Student: The target is a PaaX family transcriptional regulator C-terminal domain-containing protein from Micrococcaceae: MRPKVAQWWDLTALDEQFGDFLSLYGGAVQQWSALVGENPGDALAASTPELRREAFRYYIPMLTLWRRFPYRDPSLPLEYLPEGWKGPAARNAFLSTHRLIAPLAAAHAHELIHSGARLAAP

The starting nanobody, numbered sequentially along its chain, is: QVQLVETGGGLVQPGGSLRLSCTASGFTIDVILATWYRQAPGKQRELVAVILESGDTRNYTDSVRGRFTISRDNTKNMVYLQMNSLKPEDTAVYYCNVGGLESWGQGTQVTVSS

Structure prediction before any mutation:
């Protein structure tokens, strides 16, 4: 089976990967918003160096896993989707968490670049 | 496989105290977020308290602020909830969660009644 055709038509395996993402991150935005509130700007403005570092440590693995999905766009035709398709839920979990904590993670990365120091693993 | 085990619940009179414990196993450590939730009968599960890995940053829902304290011991993979000045409205099954997982333990029942 050719890799492109197998990947395109093996949507059951893709849906399992969306399920794996949800099992890890499905509750993430709720926990982060309980810690920092729901407004990303307010969260960033009130943040400490430790909060920004921990958001970075959380965010990078989540982004890395998310970027591995070849068909993460929810615009796929519905007739091709497995029953109980998890793509939209996984996308929502990623985007909502990303919107909230990506500014914190970016601020940490910016501080790391300007300090010239590598961030020590906590 | 991540496993979450909550203990420390029980029956207590209003004004009393309980300390809940959560053991998380089945993963190598770097649990960045740890959280306590509760679910009263007929209600949705609600978040109670959250703590970062460093232990310095934590937050609480308004109804428990000043009465409950979340803490953790990363060397034992333990998360705790010290509950003081308990009220009947704190009656619920309490669940811990780590990392935003959609996996839950059995919970521990807290009942506050005279």
């Amino acid at each position: 089976m050719r890799p492109k055709v197998a990947q395109w038509w093996d949507l059951t395996a893709l849906d399992e990967q969306f399920g794996d993402f949800l099992s890890l991150y499905g509750g993430a935005v709720q926990q982060w918003s309980a810690l920092v509130g729901e407004n990303p700007g307010d969260a960033l403005a009130a943040s400490t160096p430790e909060l920004r570092r921990e958001a970075f440590r959380y965010y990078i693995p989540m982004l890395t896993l998310w970027r591995r999905f070849p068909y993460r766009d929810p615009s796929l035709p519905l007739e091709y989707l497995p029953e109980g398709w998890k793509g939209p839920a996984a996308r929502n979990a990623f985007l909502s968490t990303h919107r909230l904590i990506a500014p914190l993670a970016a601020a940490h990365a910016h501080e790391l670049i300007h300090s010239g120091a590598r961030l020590a693993a906590p | 496989q991540v496993q979450l085990v909550e203990t420390g619940g029980g029956l207590v009179q209003p004004g009393g105290s309980l300390r809940l414990s959560c053991t998380a196993s089945g993963f190598t450590i770097d649990v960045i977020l740890a959280t306590w939730y509760r679910q009263a009968p007929g209600k949705q599960r609600e978040l109670v308290a959250v703590i970062l890995e460093s232990g310095d940053t934590r937050n609480y829902t308004d109804s428990v602020r000043g009465r409950f304290t979340i803490s953790r011991d990363n060397t034992k993979n333990m998360v705790y909830l010290q509950m003081n000045s308990l009220k009947p409205e704190d009656t619920a099954v309490y669940y811990c969660n780590v990392g935003g997982l959609e996996s839950w333990g059995q919970g521990t029942q807290v009942t506050v009644s005279s």

Tutor: All structures and binding outcomes here are computational predictions, with no experimental measurements behind them.

Student: With the starting nanobody as the reference, what do V50→P and N97→G do?

Tutor: The design ranks lower. Proline in CDR2 still rests against the target's A34 and L35, but glycine in CDR3 gives up a hydrogen bond to target Q31. The binder's T35 also loses its bond to Q31, so poorer pairing of that amide may contribute.

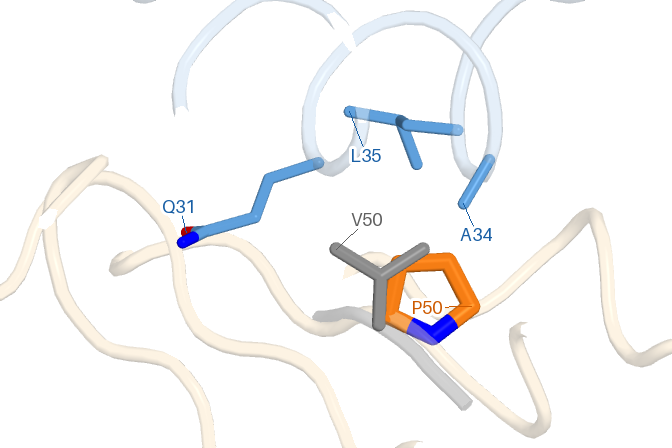
V50→P is shown near target Q31, A34 and L35, with the old side chain gray, the new one orange and target residues blue. Throughout, dashed lines are the polar contacts of just the one model drawn; only those that persist from model to model count as bonds in the text.

Student: What about R58→V in CDR2 with G99→L in CDR3?

Tutor: This is expected to be a much weaker binder. In the reference, binder R58 only grazes target L35, while the G99 backbone hydrogen-bonds to target Y58. The variant cannot be placed reliably, leaving no new contacts to explain the drop.

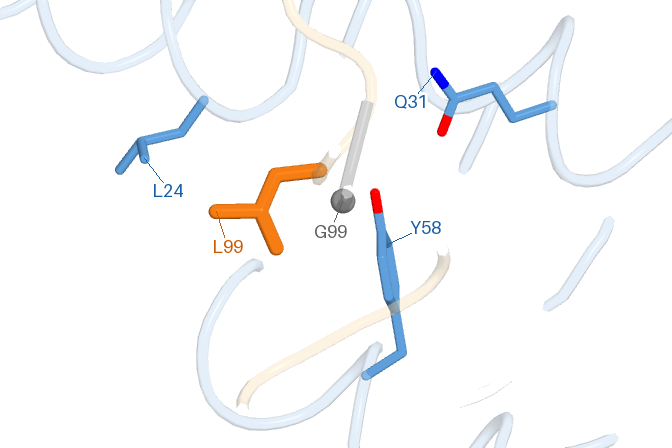
G99→L is shown with target L24, Q31 and Y58.

Student: And L33→Y in CDR1 with T57→R in CDR2?

Tutor: It ranks far lower, with no dependable pose. Binder L33 ordinarily sits against target Q31 and W32, and binder T57 against target L35. Both replacements are larger, so either might crowd this helix.

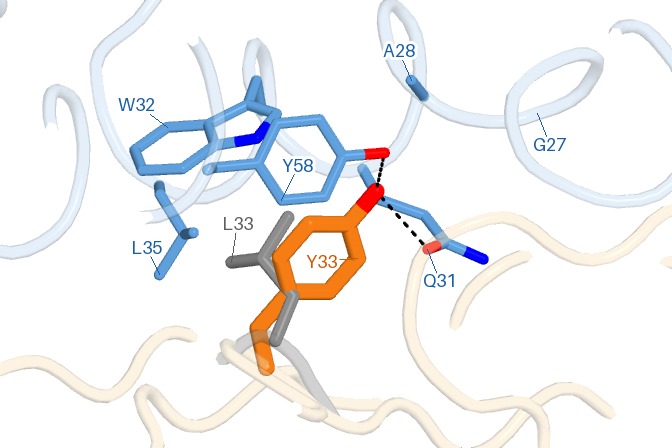
L33→Y appears among target Q31, W32, L35 and Y58.

Student: How do L52→A and T57→V fare in CDR2?

Tutor: They rank higher, and this design becomes the reference. Binder L52 touched target W32, L35, L51 and E54, of which alanine keeps only E54. Valine retains threonine's contact with target L35 and adds E50, L51 and E54. Trimming one side chain may let its nonpolar neighbor settle closer, though neither change is tested alone.

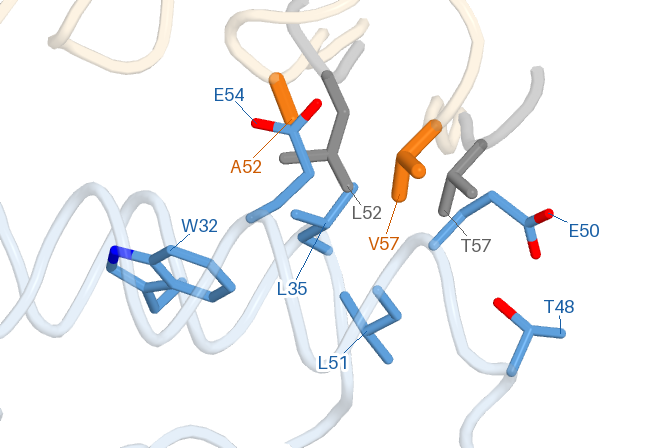
L52→A and T57→V are shown with target W32, L35, E50, L51 and E54.

Student: What happens with L33→Y and G99→A?

Tutor: The design ranks far below the reference. Binder L33 had been touching target Q31, W32 and Y58, and binder G99 sharing a backbone hydrogen bond with target G27. No trustworthy pose emerges. Tyrosine at 33 is a repeat suspect, but alanine could contribute.

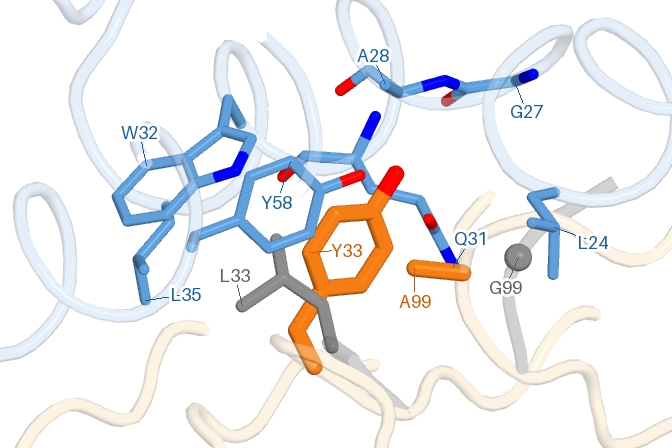
L33→Y and G99→A are laid onto the earlier design's pose near target G27, Q31, W32 and Y58.

Student: Suppose the changes are N59→L and G99→L.

Tutor: A much weaker binder is expected, and its placement is uncertain. In CDR2, N59 hydrogen-bonds to the backbone of target A34 and L35, which a leucine side chain cannot do. Leucine at 99 might also disturb the loop's backbone bond to target G27.

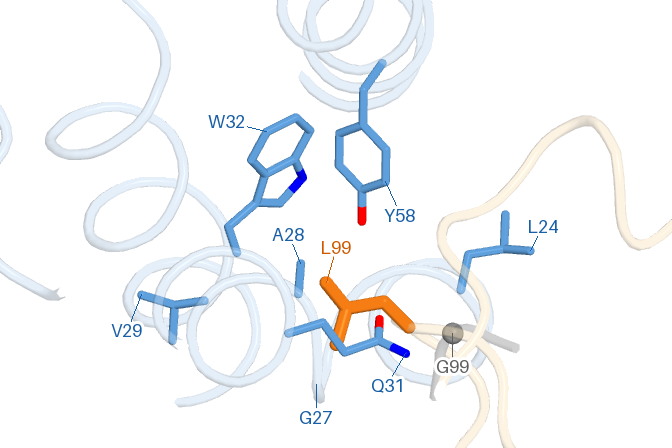
G99→L is laid onto the earlier design's pose beside target L24, G27, Q31 and Y58.

Student: What of V31→I in CDR1 and D56→S in CDR2?

Tutor: This is expected to be a stronger binder, and both changes carry forward. Neither old residue had a consistent target contact. Now isoleucine brushes target Y58 and serine hydrogen-bonds to target E54. Replacing a negative charge with a hydroxyl plausibly suits this acidic patch, although the binder's E53 also gains contact with target Y58.

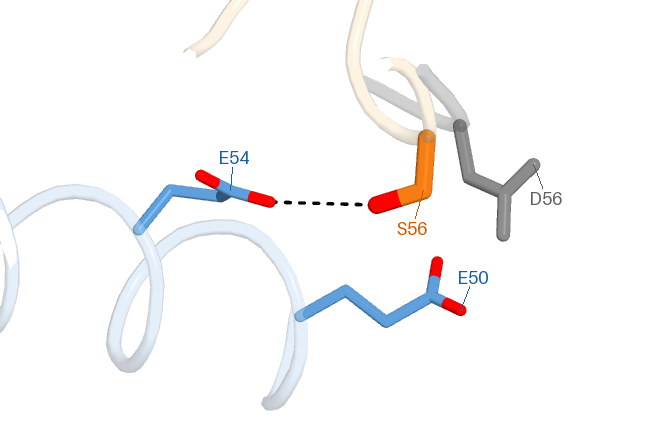
D56→S is shown beside target E50 and E54.

Student: How about G99→N and L101→V in CDR3?

Tutor: The design ranks higher and becomes the reference. The pose shifts: where glycine bonded to target G27, asparagine lies against target Y58 and hydrogen-bonds to it through its backbone. Binder position 101 moves from target G27 and Q30 to L24. The binder's D30 also regains a salt bridge to target R57, and its I32 reaches target W32, so the benefit may be spread across the interface.

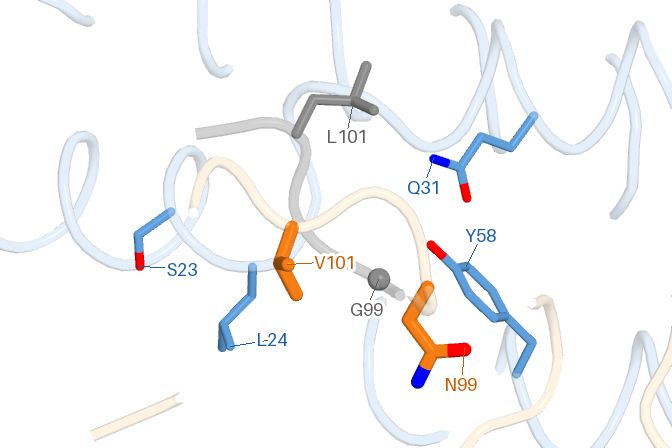
G99→N and L101→V are shown near target L24, Q31 and Y58, with the old binder laid onto the new pose.

Student: What do I32→V in CDR1 and E53→D in CDR2 give?

Tutor: The design ranks lower. Valine keeps target E54, R57 and Y58 but no longer reaches W32. Aspartate preserves the salt bridge to target R57 and remains near the like charge of target E54. The binder's framework Y37 also loses hydrogen bonds to target Q30 and Q31. Shortening these side chains seems to cost contact without relieving repulsion.

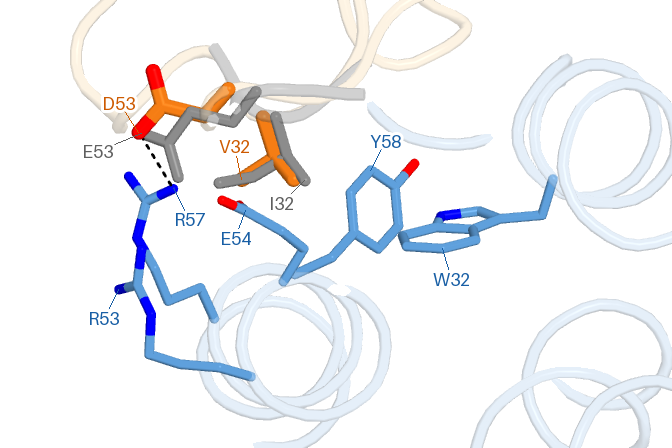
I32→V and E53→D appear with target W32, E54, R57 and Y58.

Student: And V50→F in CDR2 with E102→L in CDR3?

Tutor: That is expected to be a weaker binder. Phenylalanine touches target L35 but loses valine's contact with A34. Leucine keeps the backbone bond to target S23 and the contacts with L22 and G26, yet no longer nestles against S23. Either loss could matter.

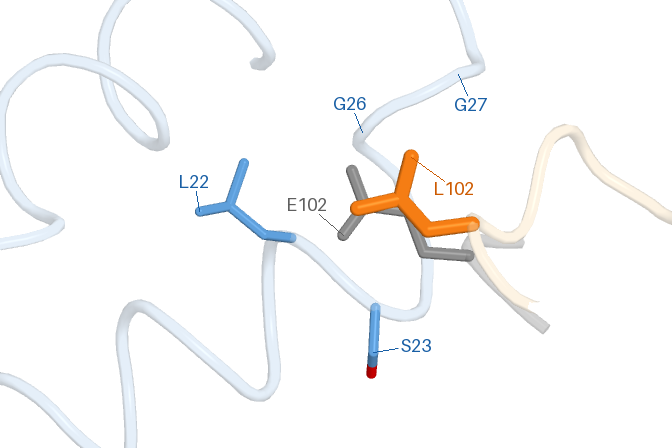
E102→L is shown with target L22, S23 and G26.

Student: Where do V57→I and G100→Y land?

Tutor: They rank far lower. Isoleucine extends from target L35 to E50 and L51, and tyrosine leans on target G27 and Q31. However, glycine's backbone hydrogen bonds to those last two residues disappear. A side chain at 100 probably keeps CDR3 from approaching the helix closely enough to form them.

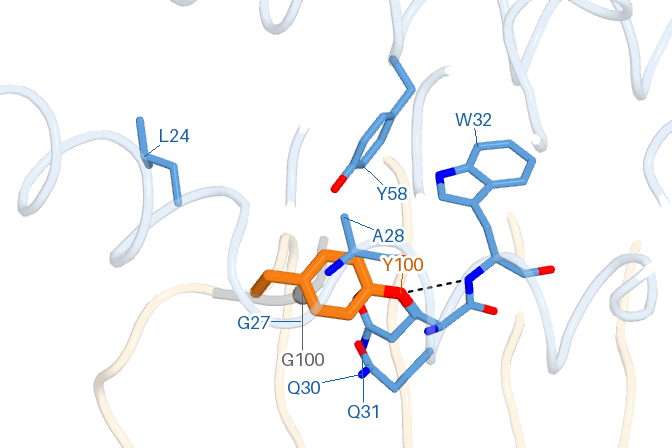
G100→Y appears beside target G27, Q30 and Q31.

Student: What follows from I32→S and V98→S?

Tutor: A weaker binder is expected. Binder I32 spanned target W32, E54, R57 and Y58, whereas the small, polar serine reaches only Y58. The salt bridge from binder D30 goes too. Position 98 in CDR3 only skims target Q31 either way, so lost packing at 32 is the likelier cause.

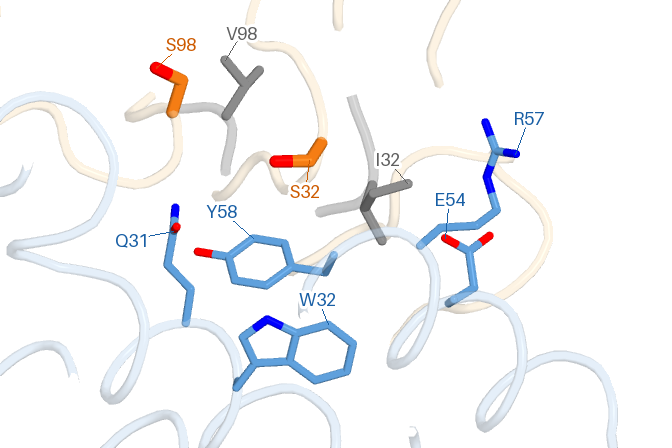
I32→S and V98→S are shown with target Q31, W32, E54, R57 and Y58.

Student: How does N97→T with G100→D compare?

Tutor: It ranks far below the reference. Threonine loses asparagine's hydrogen bond to target Q31. Aspartate loses glycine's bonds to target G27 and Q31 and merely grazes S23. Both changes thus remove a partner of Q31, which suggests that this target residue anchors CDR3.

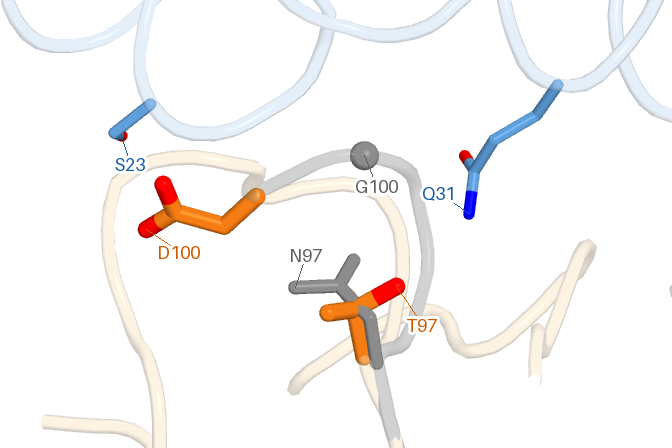
G100→D and N97→T are shown near target S23 and Q31, with the old binder laid onto the new pose.

Student: What about D30→E in CDR1 and I51→T in CDR2?

Tutor: The design ranks about level, so the reference stays. Glutamate keeps the salt bridge to target R57, though with less packing, and threonine only brushes target L35 where isoleucine had no lasting contact. Charge may matter more than length at binder position 30.

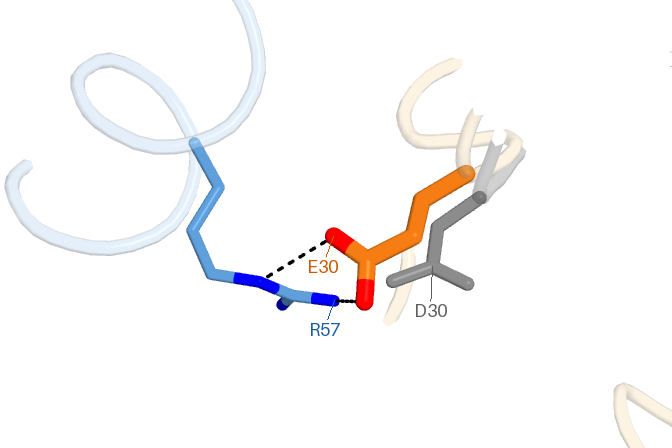
D30→E is shown with target R57.

Student: And L33→H together with I51→F?

Tutor: This is expected to be a far weaker binder. Histidine keeps leucine's contacts with target Q31 and W32 and adds L35, while binder position 51 stays off the target. Those contacts do not explain the drop. Elsewhere, binder I32 loses target W32 and binder Y37 loses its bond to target Q30, hinting at a disturbed fit.

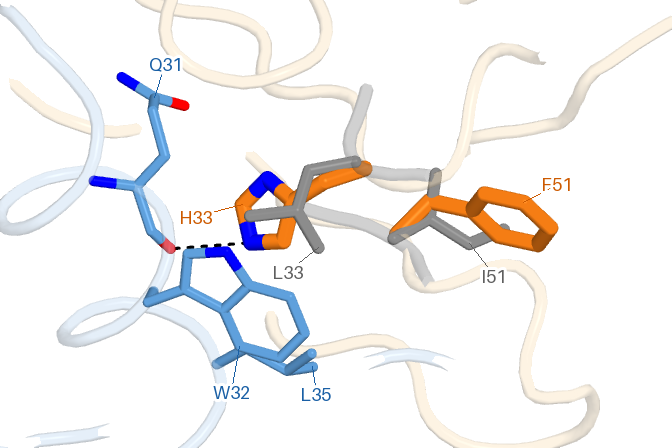
L33→H and I51→F appear with target Q31, W32 and L35.

Student: What is the result of I32→T and L33→Y?

Tutor: The pair ranks far lower and yields no credible pose. In the reference, both of these CDR1 residues press on target W32. A smaller polar residue beside a bulky aromatic one probably cannot reproduce their fit.

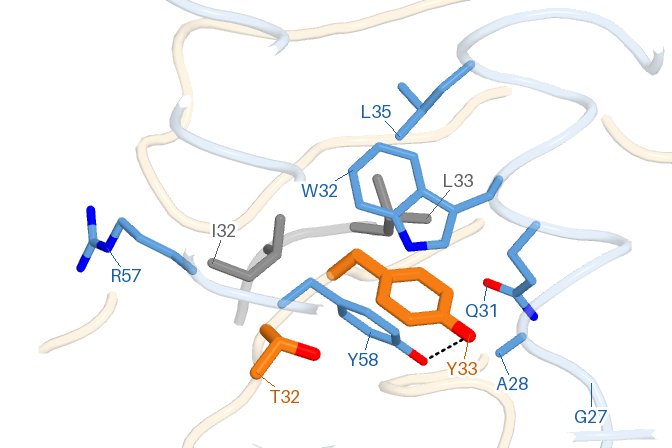
L33→Y and I32→T are shown among target Q31, W32, R57 and Y58.

Student: How do V57→L and E102→S do?

Tutor: They rank about the same as the reference and are not kept. Leucine holds valine's contact with target L35 and adds L51. Serine drops target L22 and G26 but retains the packing and backbone bond with S23, which may be what counts there.

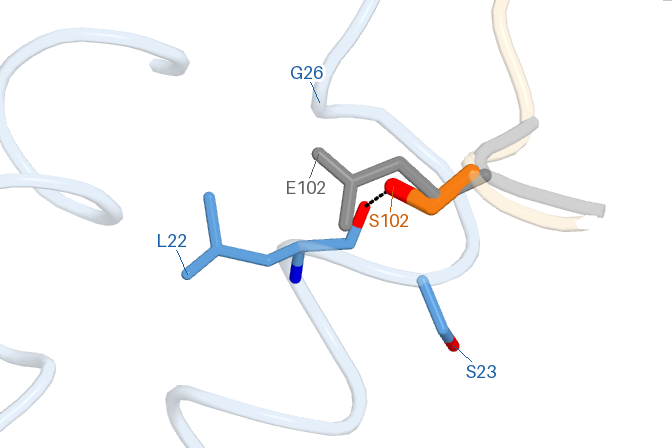
E102→S is shown beside target L22, S23 and G26.

Student: Which design is best overall?

Tutor: The one carrying V31→I, L52→A, D56→S, T57→V, G99→N and L101→V. Its interface is confidently predicted, and it is expected to be a much stronger binder than the start: QVQLVETGGGLVQPGGSLRLSCTASGFTIDIILATWYRQAPGKQRELVAVIAESGSVRNYTDSVRGRFTISRDNTKNMVYLQMNSLKPEDTAVYYCNVNGVESWGQGTQVTVSS

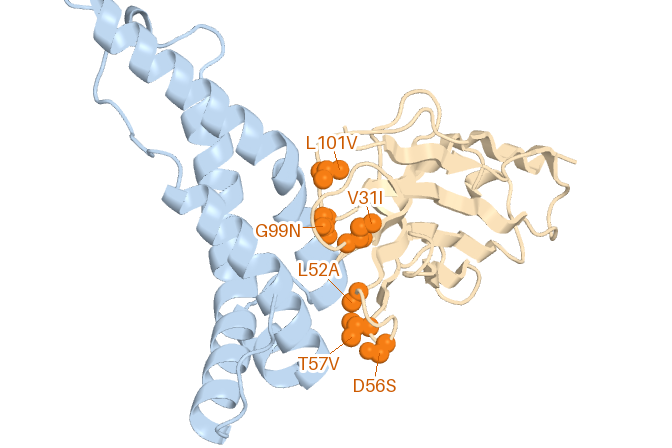
The whole final complex has the target pale blue and the binder pale orange, with side chains that differ from the start as orange spheres.

Student: So what does this target want from a binder?

Tutor: The predictions favor a close fit to its helices, though paired changes make each position's role an inference. The binder's aliphatic I32 and L33 cover target W32, while its V50 and V57 cover target L35, with a small alanine at 52 nearby. Target Q31 takes hydrogen bonds from binder T35, Y37, N97 and the G100 backbone. Binder N99 meets target Y58, V101 meets target L24, and the backbone at 102 pairs with target S23. Acidic side chains at binder 30 and 53 suit target R57, and serines at 54 and 56 suit target E54 and E50.

The predictions disfavor designs that shrink I32, put tyrosine or histidine at 33, put proline or phenylalanine at 50, or replace N97 or G100. Leucine at 99 also appears only in far lower-ranking designs, but asparagine fits there, so size alone is unlikely to be the reason.